Mutations in a nanobody designed against Paracoccus 4a-hydroxytetrahydrobiopterin dehydratase

The binder, a nanobody, covers a largely helical surface of 4a-hydroxytetrahydrobiopterin dehydratase from Paracoccus. Two helices and the C-terminal tail supply a nonpolar patch bordered by charged and polar side chains. All structures and outcomes here are computed: they are plausible predictions, unchecked by measurement.

Target sequence: MNRLTAQKASAGVAQLDGWKVKDDTIMRRIKTRDFAEALRIANLAGEVAEQRNHHPEIRLGWGFCRITFTTHDAGGLTQADLDAAAALDAALAGG

Starting binder sequence: QVQLVETGGGLVQAGGSLRLSCAASGNTILINRMGWYRQAPGKQRELVAAITFLDKTKYADSVQGRFTISRDNAKNAVYLQMNSLTPEDTAVYFCNARRFILINSPGAQTYWGQGTQVTVSS

Predicted complex (target, then binder):
């Protein structure tokens, strides 16, 4: 499991939709109409996480859902974080 | 698993309007896209409009500007407002839903309603 350099992490995140590098994580904050929509995004993220055996931190409330990936065993970002984020982007796009 | 029920079809004169509704029931939490397809006699089924639960939409060129798709997540429903109808819009309209699929989960990735007839007279 190979920790990405900052340059590689930034390049990978540029290929994603709405994700940002923050410290040793990537995160996407999605605005929603209400709490029910935020909860549905959390459920989609959970299904992506279980499918890939790579789990995010999920924070949500009324009107938002924030998904954060990092690889704790690597002490930072790995390709697994980028791949999970891309899978979530596809699920959100109806794929 | 997921059942789709269409309403709102019927007979209308050219230039008129109809509003189709489709309600999803069953295991809907992973539905991430809904939409409408249509099939005229002797033709292949074609996409009319689709919407994700984040409100990204797609329309067939032939209906752009005349049809509007919308959704109500609380009701797991999608709507198609059809304006300025012409006889070429005559078809059976099918509701469609796409489910996010898990690796090694059996079951259908997409779901279809039974369809509702729209007939536009000259």
């Amino acid at each position: 499991m190979n920790r990405l350099t900052a340059q590689k992490a930034s390049a990978g995140v540029a290929q994603l939709d709405g994700w940002k590098v923050k410290d040793d994580t990537i995160m996407r904050r999605i605005k929603t109409r209400d709490f029910a929509e935020a909860l549905r995004i959390a459920n989609l993220a959970g299904e992506v996480a279980e499918q890939r055996n790579h789990h995010p931190e999920i924070r949500l409330g009324w009107g938002f859902c924030r998904i954060t990936f990092t690889t704790h065993d690597a002490g930072g970002l790995t390709q697994a974080d980028l791949d999970a984020a891309a899978a979530l982007d596809a699920a959100l796009a109806g794929g | 698993q997921v059942q789709l029920v269409e309403t709102g079809g019927g007979l209308v004169q050219a230039g008129g309007s109809l509003r189709l509704s489709c309600a999803a029931s069953g295991n809907t939490i992973l539905i991430n896209r809904m939409g409408w397809y249509r099939q005229a006699p002797g033709k292949q089924r074609e996409l009319v409009a689709a919407i994700t639960f984040l409100d990204k939409t797609k329309y067939a060129d032939s209906v752009q500007g005349r049809f509007t798709i919308s959704r109500d997540n609380a009701k797991n429903a999608v709507y198609l407002q059809m304006n300025s109808l012409t006889p070429e819009d005559t078809a059976v309209y099918f509701c469609n839903a796409r489910r996010f699929i898990l690796i090694n989960s059996p079951g259908a990735q997409t779901y279809w309603g039974q369809g509702t007839q729209v007939t536009v007279s000259s």

Residues are numbered sequentially along each chain, without an antibody numbering scheme. Every mutation is in the binder and is compared with the running best, initially the starting sequence.

Variant 1. L54E replaces a CDR2 leucine that rests against target L92. In the model, the mutation seems to diminish affinity sharply. No reliable bound arrangement emerges, so the glutamate's contacts are unknown. A charge is probably a poor substitute for leucine beside a nonpolar partner.

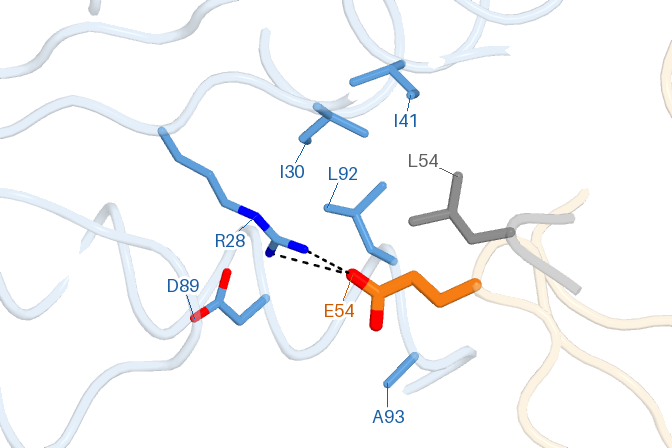
L54E near target R28, I30, I41 and L92, with the old side chain gray, the new one orange and target residues blue. In every panel, a dashed line is a polar contact in that particular model; only those that persist from model to model count as bonds in the text.

Variant 2. L102S shortens a CDR3 residue that lies against target E47. Benchmarked against the running best, the variant ranks higher for predicted binding and takes its place. Serine only grazes target Q51, but binder I103 gains contact with target V48, and framework R71 gains contact and a backbone hydrogen bond with target R33. Removing a greasy side chain from beside a carboxylate may let the binder settle more closely.

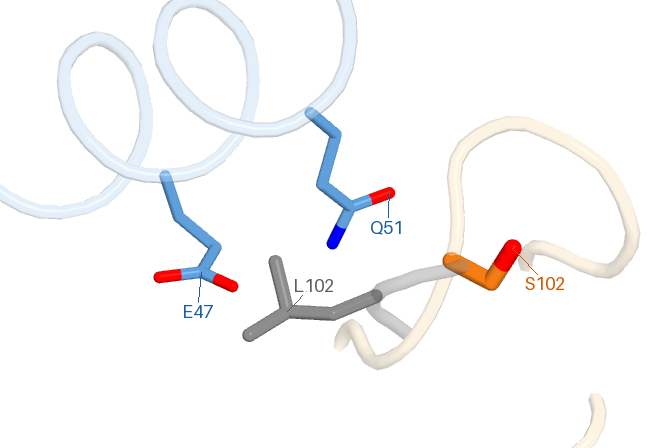
L102S with target E47 and Q51.

Variant 3. L54E is tested again, now alongside S102, removing the leucine that touches target L92. Provided this mutation is present, the binder's hold is expected to loosen. The glutamate keeps the L92 contact and forms a salt bridge with target R28, while binder K56 pairs with target D17. These ion pairs apparently do not repay the cost of bringing a charge against nonpolar surface.

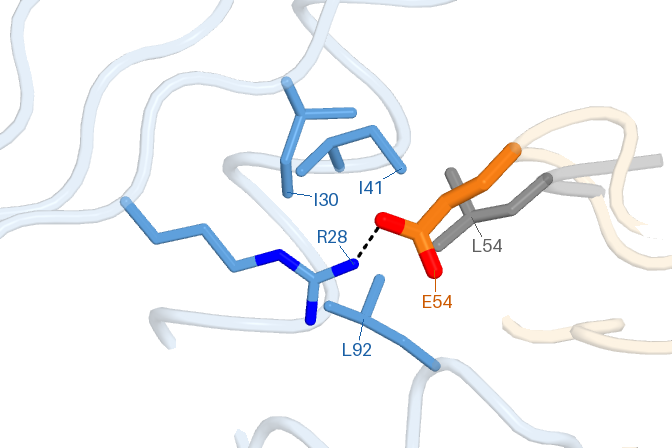
L54E with target R28, I30, I41 and L92.

Variant 4. P106D alters a CDR3 proline that has no lasting contact with the target. With P106D, the predicted hold is essentially unchanged, and proline is retained. Aspartate also finds no steady partner, which probably explains why the added charge matters little.

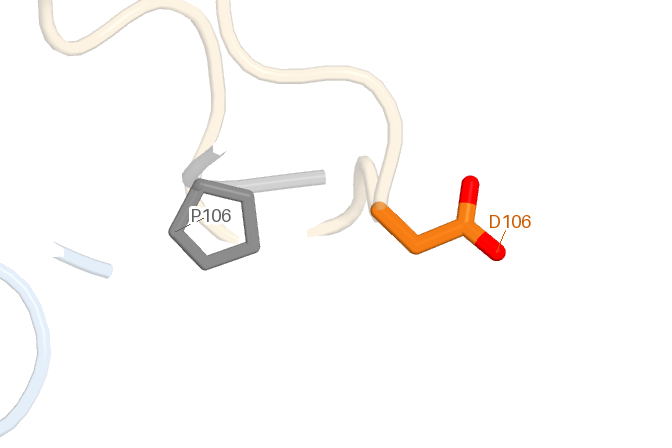
P106D, with the old binder laid onto the new pose and no target residue close enough to draw.

Variant 5. L54F puts an aromatic ring in place of the leucine next to target L92. With L54F, the modelled binder appears to bind less tightly. The ring reaches target I30, I41 and L92, and binder F53 gains target L44, so the added contacts do not explain the loss. Given the glutamate results, the site may require leucine's size and shape as well as its nonpolar character.

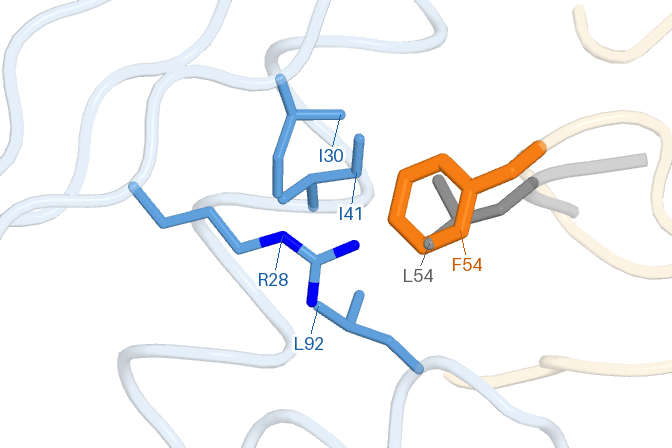
L54F with target R28, I30, I41 and L92.

Variant 6. F53D replaces a CDR2 phenylalanine that, in the running best, leans on target R40. In this binder, F53D greatly reduces predicted binding, and the model cannot place the variant with confidence. Although aspartate could in principle pair with arginine, the loss of a large nonpolar side chain near target L44 and L92 probably matters more.

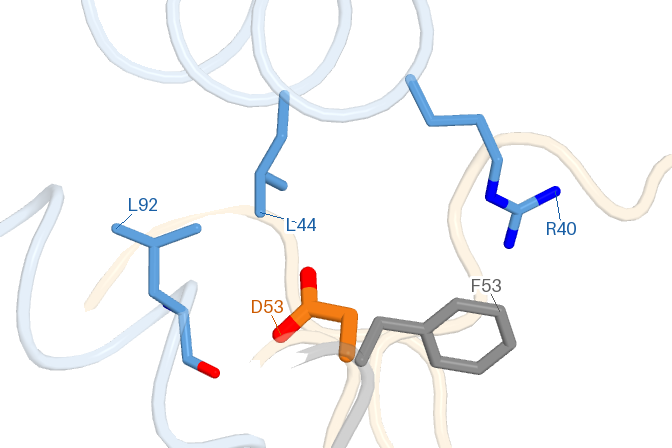
F53D laid onto the earlier design's pose, with target R40, L44 and L92.

Variant 7. R33Q changes a binder CDR1 arginine that just brushes target G94. The mutation seems to leave computed affinity intact and is not carried forward. Glutamine makes similarly faint contact with target A93 and G94, suggesting that the positive charge contributes little.

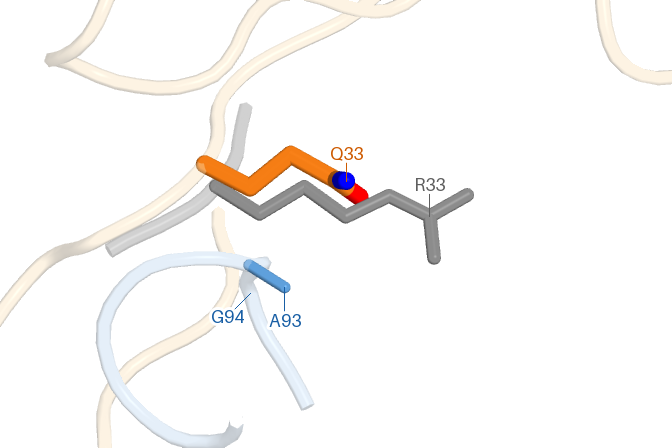
Binder R33Q with target A93 and G94.

Variant 8. P106G removes the ring of the CDR3 proline, which has no steady target partner. Against the running best, the variant ranks about equally for predicted binding, so proline stays. Glycine likewise makes no persistent contact, and neither charge nor flexibility appears important here.

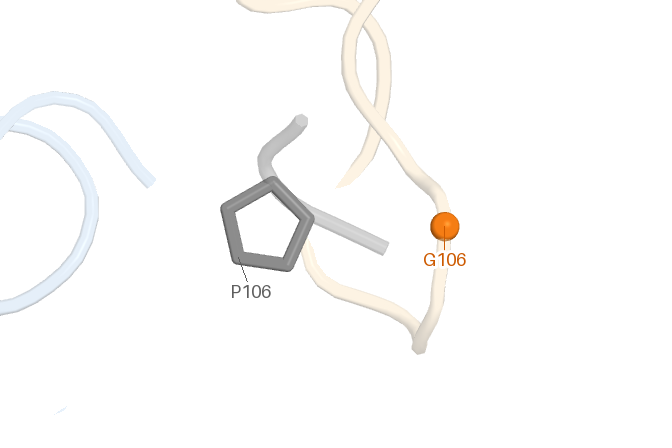
P106G, with the old binder laid onto the new pose and no target residue within drawing range.

Variant 9. T28V exchanges a hydroxyl for a methyl group at a CDR1 residue whose backbone hydrogen-bonds to target R40. With this mutation present, the binder's grip is expected to hold, and threonine is kept. The bond survives, although binder I29 loses its side-chain contact with R40. A main-chain interaction plausibly tolerates a replacement of such similar shape.

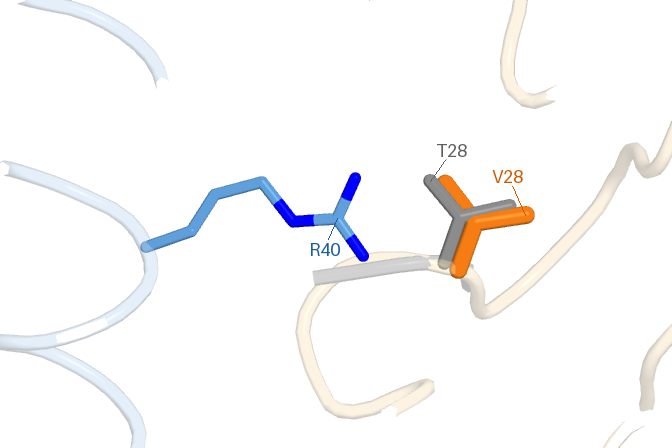
T28V with target R40.

Variant 10. I29F enlarges a CDR1 residue that sits against target R40 and N43. With I29F, the predicted hold on the target loosens. The ring touches only N43, and binder I103 loses target V48, while binder L54 gains target I41. The bulkier residue may shift the binder enough to disturb the fit of CDR3.

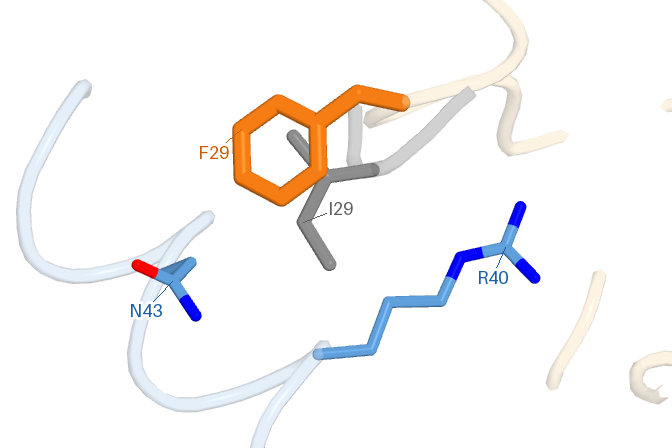
I29F with target R40 and N43.

Variant 11. F100G deletes a CDR3 side chain that contacts target L44, E47, V48, Q51 and A91. With F100G, the binder appears to bind far less tightly in the model, which finds no dependable placement for it. The ring spans both target helices and is probably a principal anchor, though glycine may also make the loop less ordered.

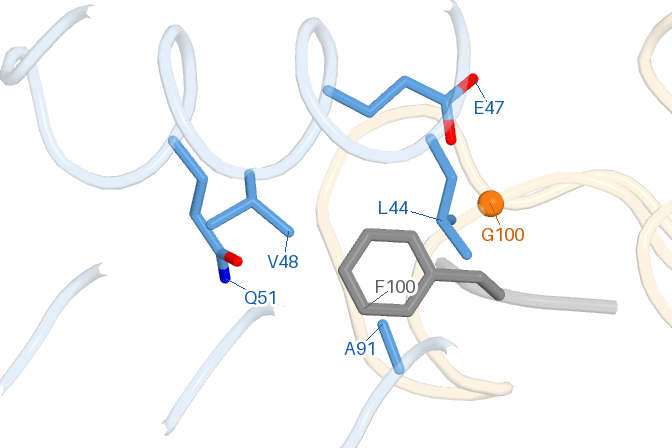
F100G with target L44, E47, V48, Q51 and A91.

Variant 12. N32I replaces a CDR1 asparagine that hydrogen-bonds to the backbone of target A91 and touches G94. In this binder, N32I boosts predicted binding, and the variant becomes the running best. Isoleucine gives up the hydrogen bond but fits against target L44, A91 and G94. Binder F53 trades target R40 for L44 and L92, and binder L54 gains target I41. A more continuous nonpolar core is apparently worth more than the polar bond.

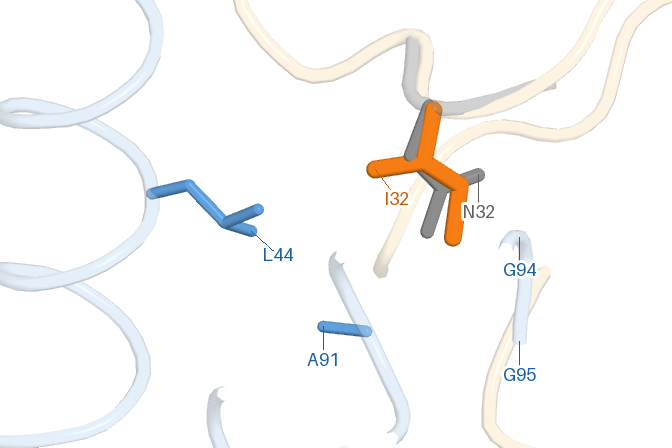
N32I with target L44, A91, G94 and G95.

Variant 13. L30N puts an amide in place of a CDR1 leucine lying against target N43 and L44. The mutation seems to diminish modelled affinity. Asparagine hydrogen-bonds to target N43 and E47 but leaves L44, and binder I29 exchanges side-chain contact with target R40 for a backbone hydrogen bond. The new bonds, which compete with water, probably do not make up for uncovering L44.

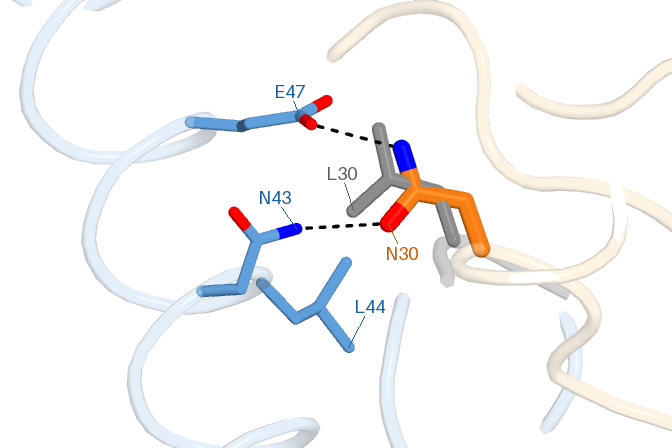
L30N with target N43, L44 and E47.

Variant 14. L30F substitutes a ring for the same leucine beside target N43 and L44. Benchmarked against the running best, the variant ranks about level for predicted binding and is not adopted. Phenylalanine keeps both contacts and adds target E47, while binder F53 replaces I29 against target R40. The site seems to accept a larger nonpolar group without rewarding it.

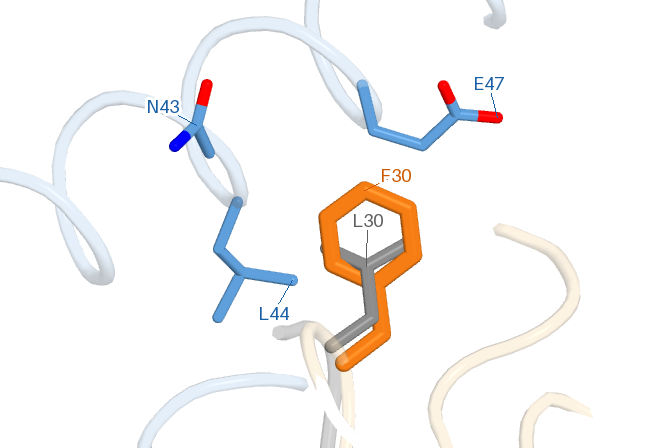
L30F with target N43, L44 and E47.

Variant 15. L30I replaces the leucine touching target N43 and L44 with its isomer. Provided isoleucine is present, the hold is predicted to loosen. It contacts target N43, L44 and E47, but binder I29 loses target R40 and N43, and binder I31 loses its backbone hydrogen bond to R40. That arginine instead contacts and hydrogen-bonds to binder F53 and approaches the like-charged binder R71. Branching close to the backbone may unsettle CDR1 in a way that leucine and phenylalanine do not.

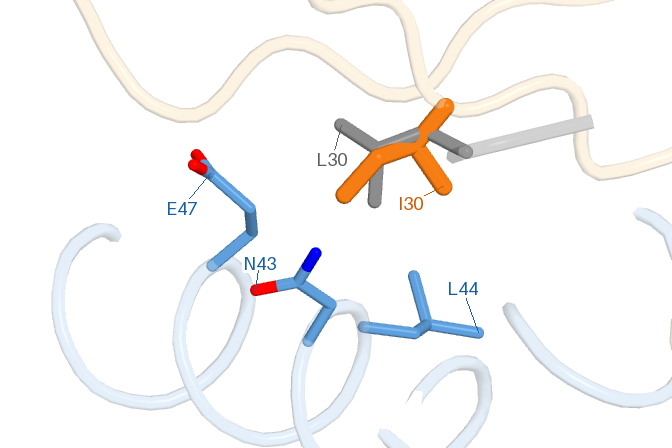
Binder L30I with target N43, L44 and E47.

Variant 16. F53M replaces the CDR2 ring, now seated against target I41, L44 and L92. With F53M, the computed hold tightens, giving a new running best. Methionine retains those partners and adds target R40, to which binder I29 gains a backbone hydrogen bond. A flexible nonpolar chain probably follows this surface better than a rigid ring. That apparently offsets binder L54 losing target I30, and like charges meeting where binder D55 and R71 approach target E37 and R40, respectively.

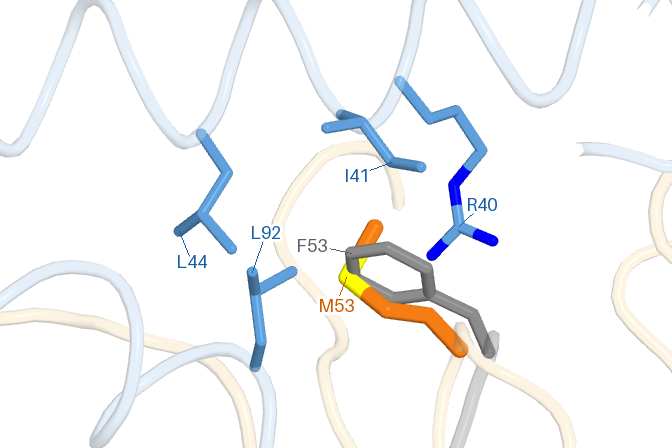
F53M with target R40, I41, L44 and L92.

Variant 17. R33Y changes the binder's CDR1 arginine, which now rests on target G94. With R33Y, the modelled binder appears to bind much less tightly. It adopts a different pose, with tyrosine only skimming G94. Because glutamine was tolerated in an earlier design, the ring's rigid bulk is a likelier cause than the lost charge.

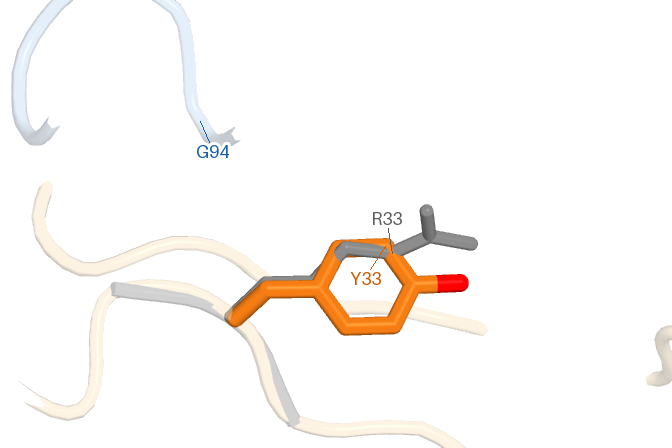
Binder R33Y with target G94, the old binder laid onto the new pose.

Variant 18. L30I is tested alongside M53, in a design where the leucine touches only target L44. In this binder, L30I reduces predicted binding and is set aside. Isoleucine contacts target L44 and E47, but binder I29 loses its backbone hydrogen bond to target R40. Both isoleucine variants thus lose a CDR1 backbone bond to R40, consistent with a disturbed loop.

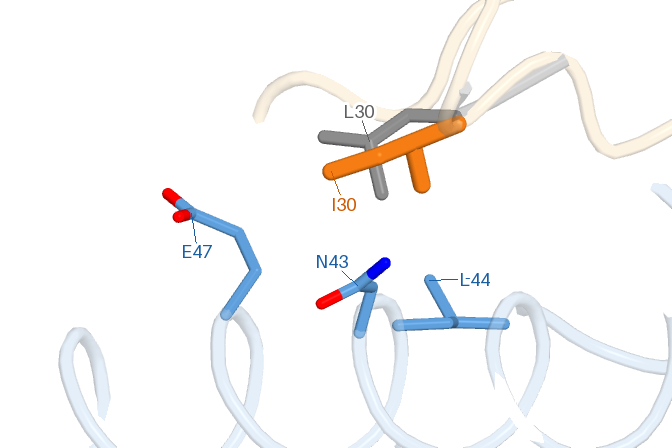
Binder L30I with target N43, L44 and E47.

The best design overall is variant 16, which carries L102S, N32I and F53M. Its predicted binding ranks far above that of the starting sequence, and its interface is modelled with confidence.

Final binder sequence: QVQLVETGGGLVQAGGSLRLSCAASGNTILIIRMGWYRQAPGKQRELVAAITMLDKTKYADSVQGRFTISRDNAKNAVYLQMNSLTPEDTAVYFCNARRFISINSPGAQTYWGQGTQVTVSS

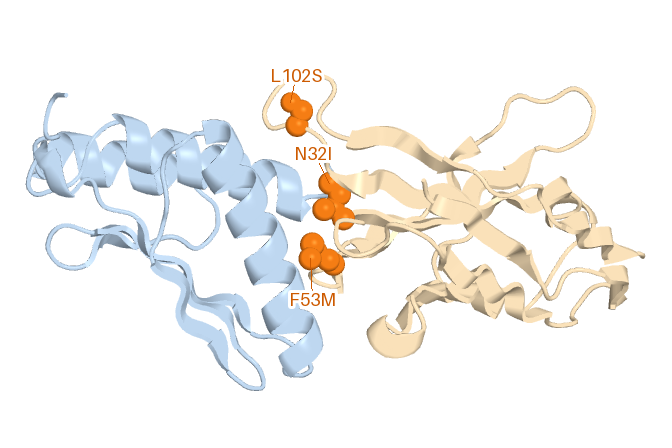
The final complex, with the target pale blue, the binder pale orange and side chains that differ from the start as orange spheres.

For this target, the predictions favor well-fitted nonpolar cover of I41, L44, V48, A91 and L92. The binder supplies it through phenylalanine at 100, isoleucine at 32, flexible methionine at 53, leucine at 54, and leucine or phenylalanine at 30. At the margin, isoleucine is preferred to phenylalanine at binder position 29, and small, polar serine to leucine at 102. Binder position 33 accepts arginine or glutamine, while 28 and 106 tolerate the replacements tested.

The final model also has hydrogen bonds from the CDR1 backbone to target R40, from the CDR3 backbone to target Q51, and from binder R98 to the target's tail. Salt bridges join binder D55 to target R33 and binder R71 to target E37, although D55 and R71 are not tested by mutation.

The predictions disfavor acidic residues at binder positions 53 and 54, aromatic rings at 29, 33 and 54, asparagine or isoleucine at 30, and removal of the ring at 100. Extra hydrogen bonds or salt bridges are not expected to compensate for a poorer fit over the nonpolar patch.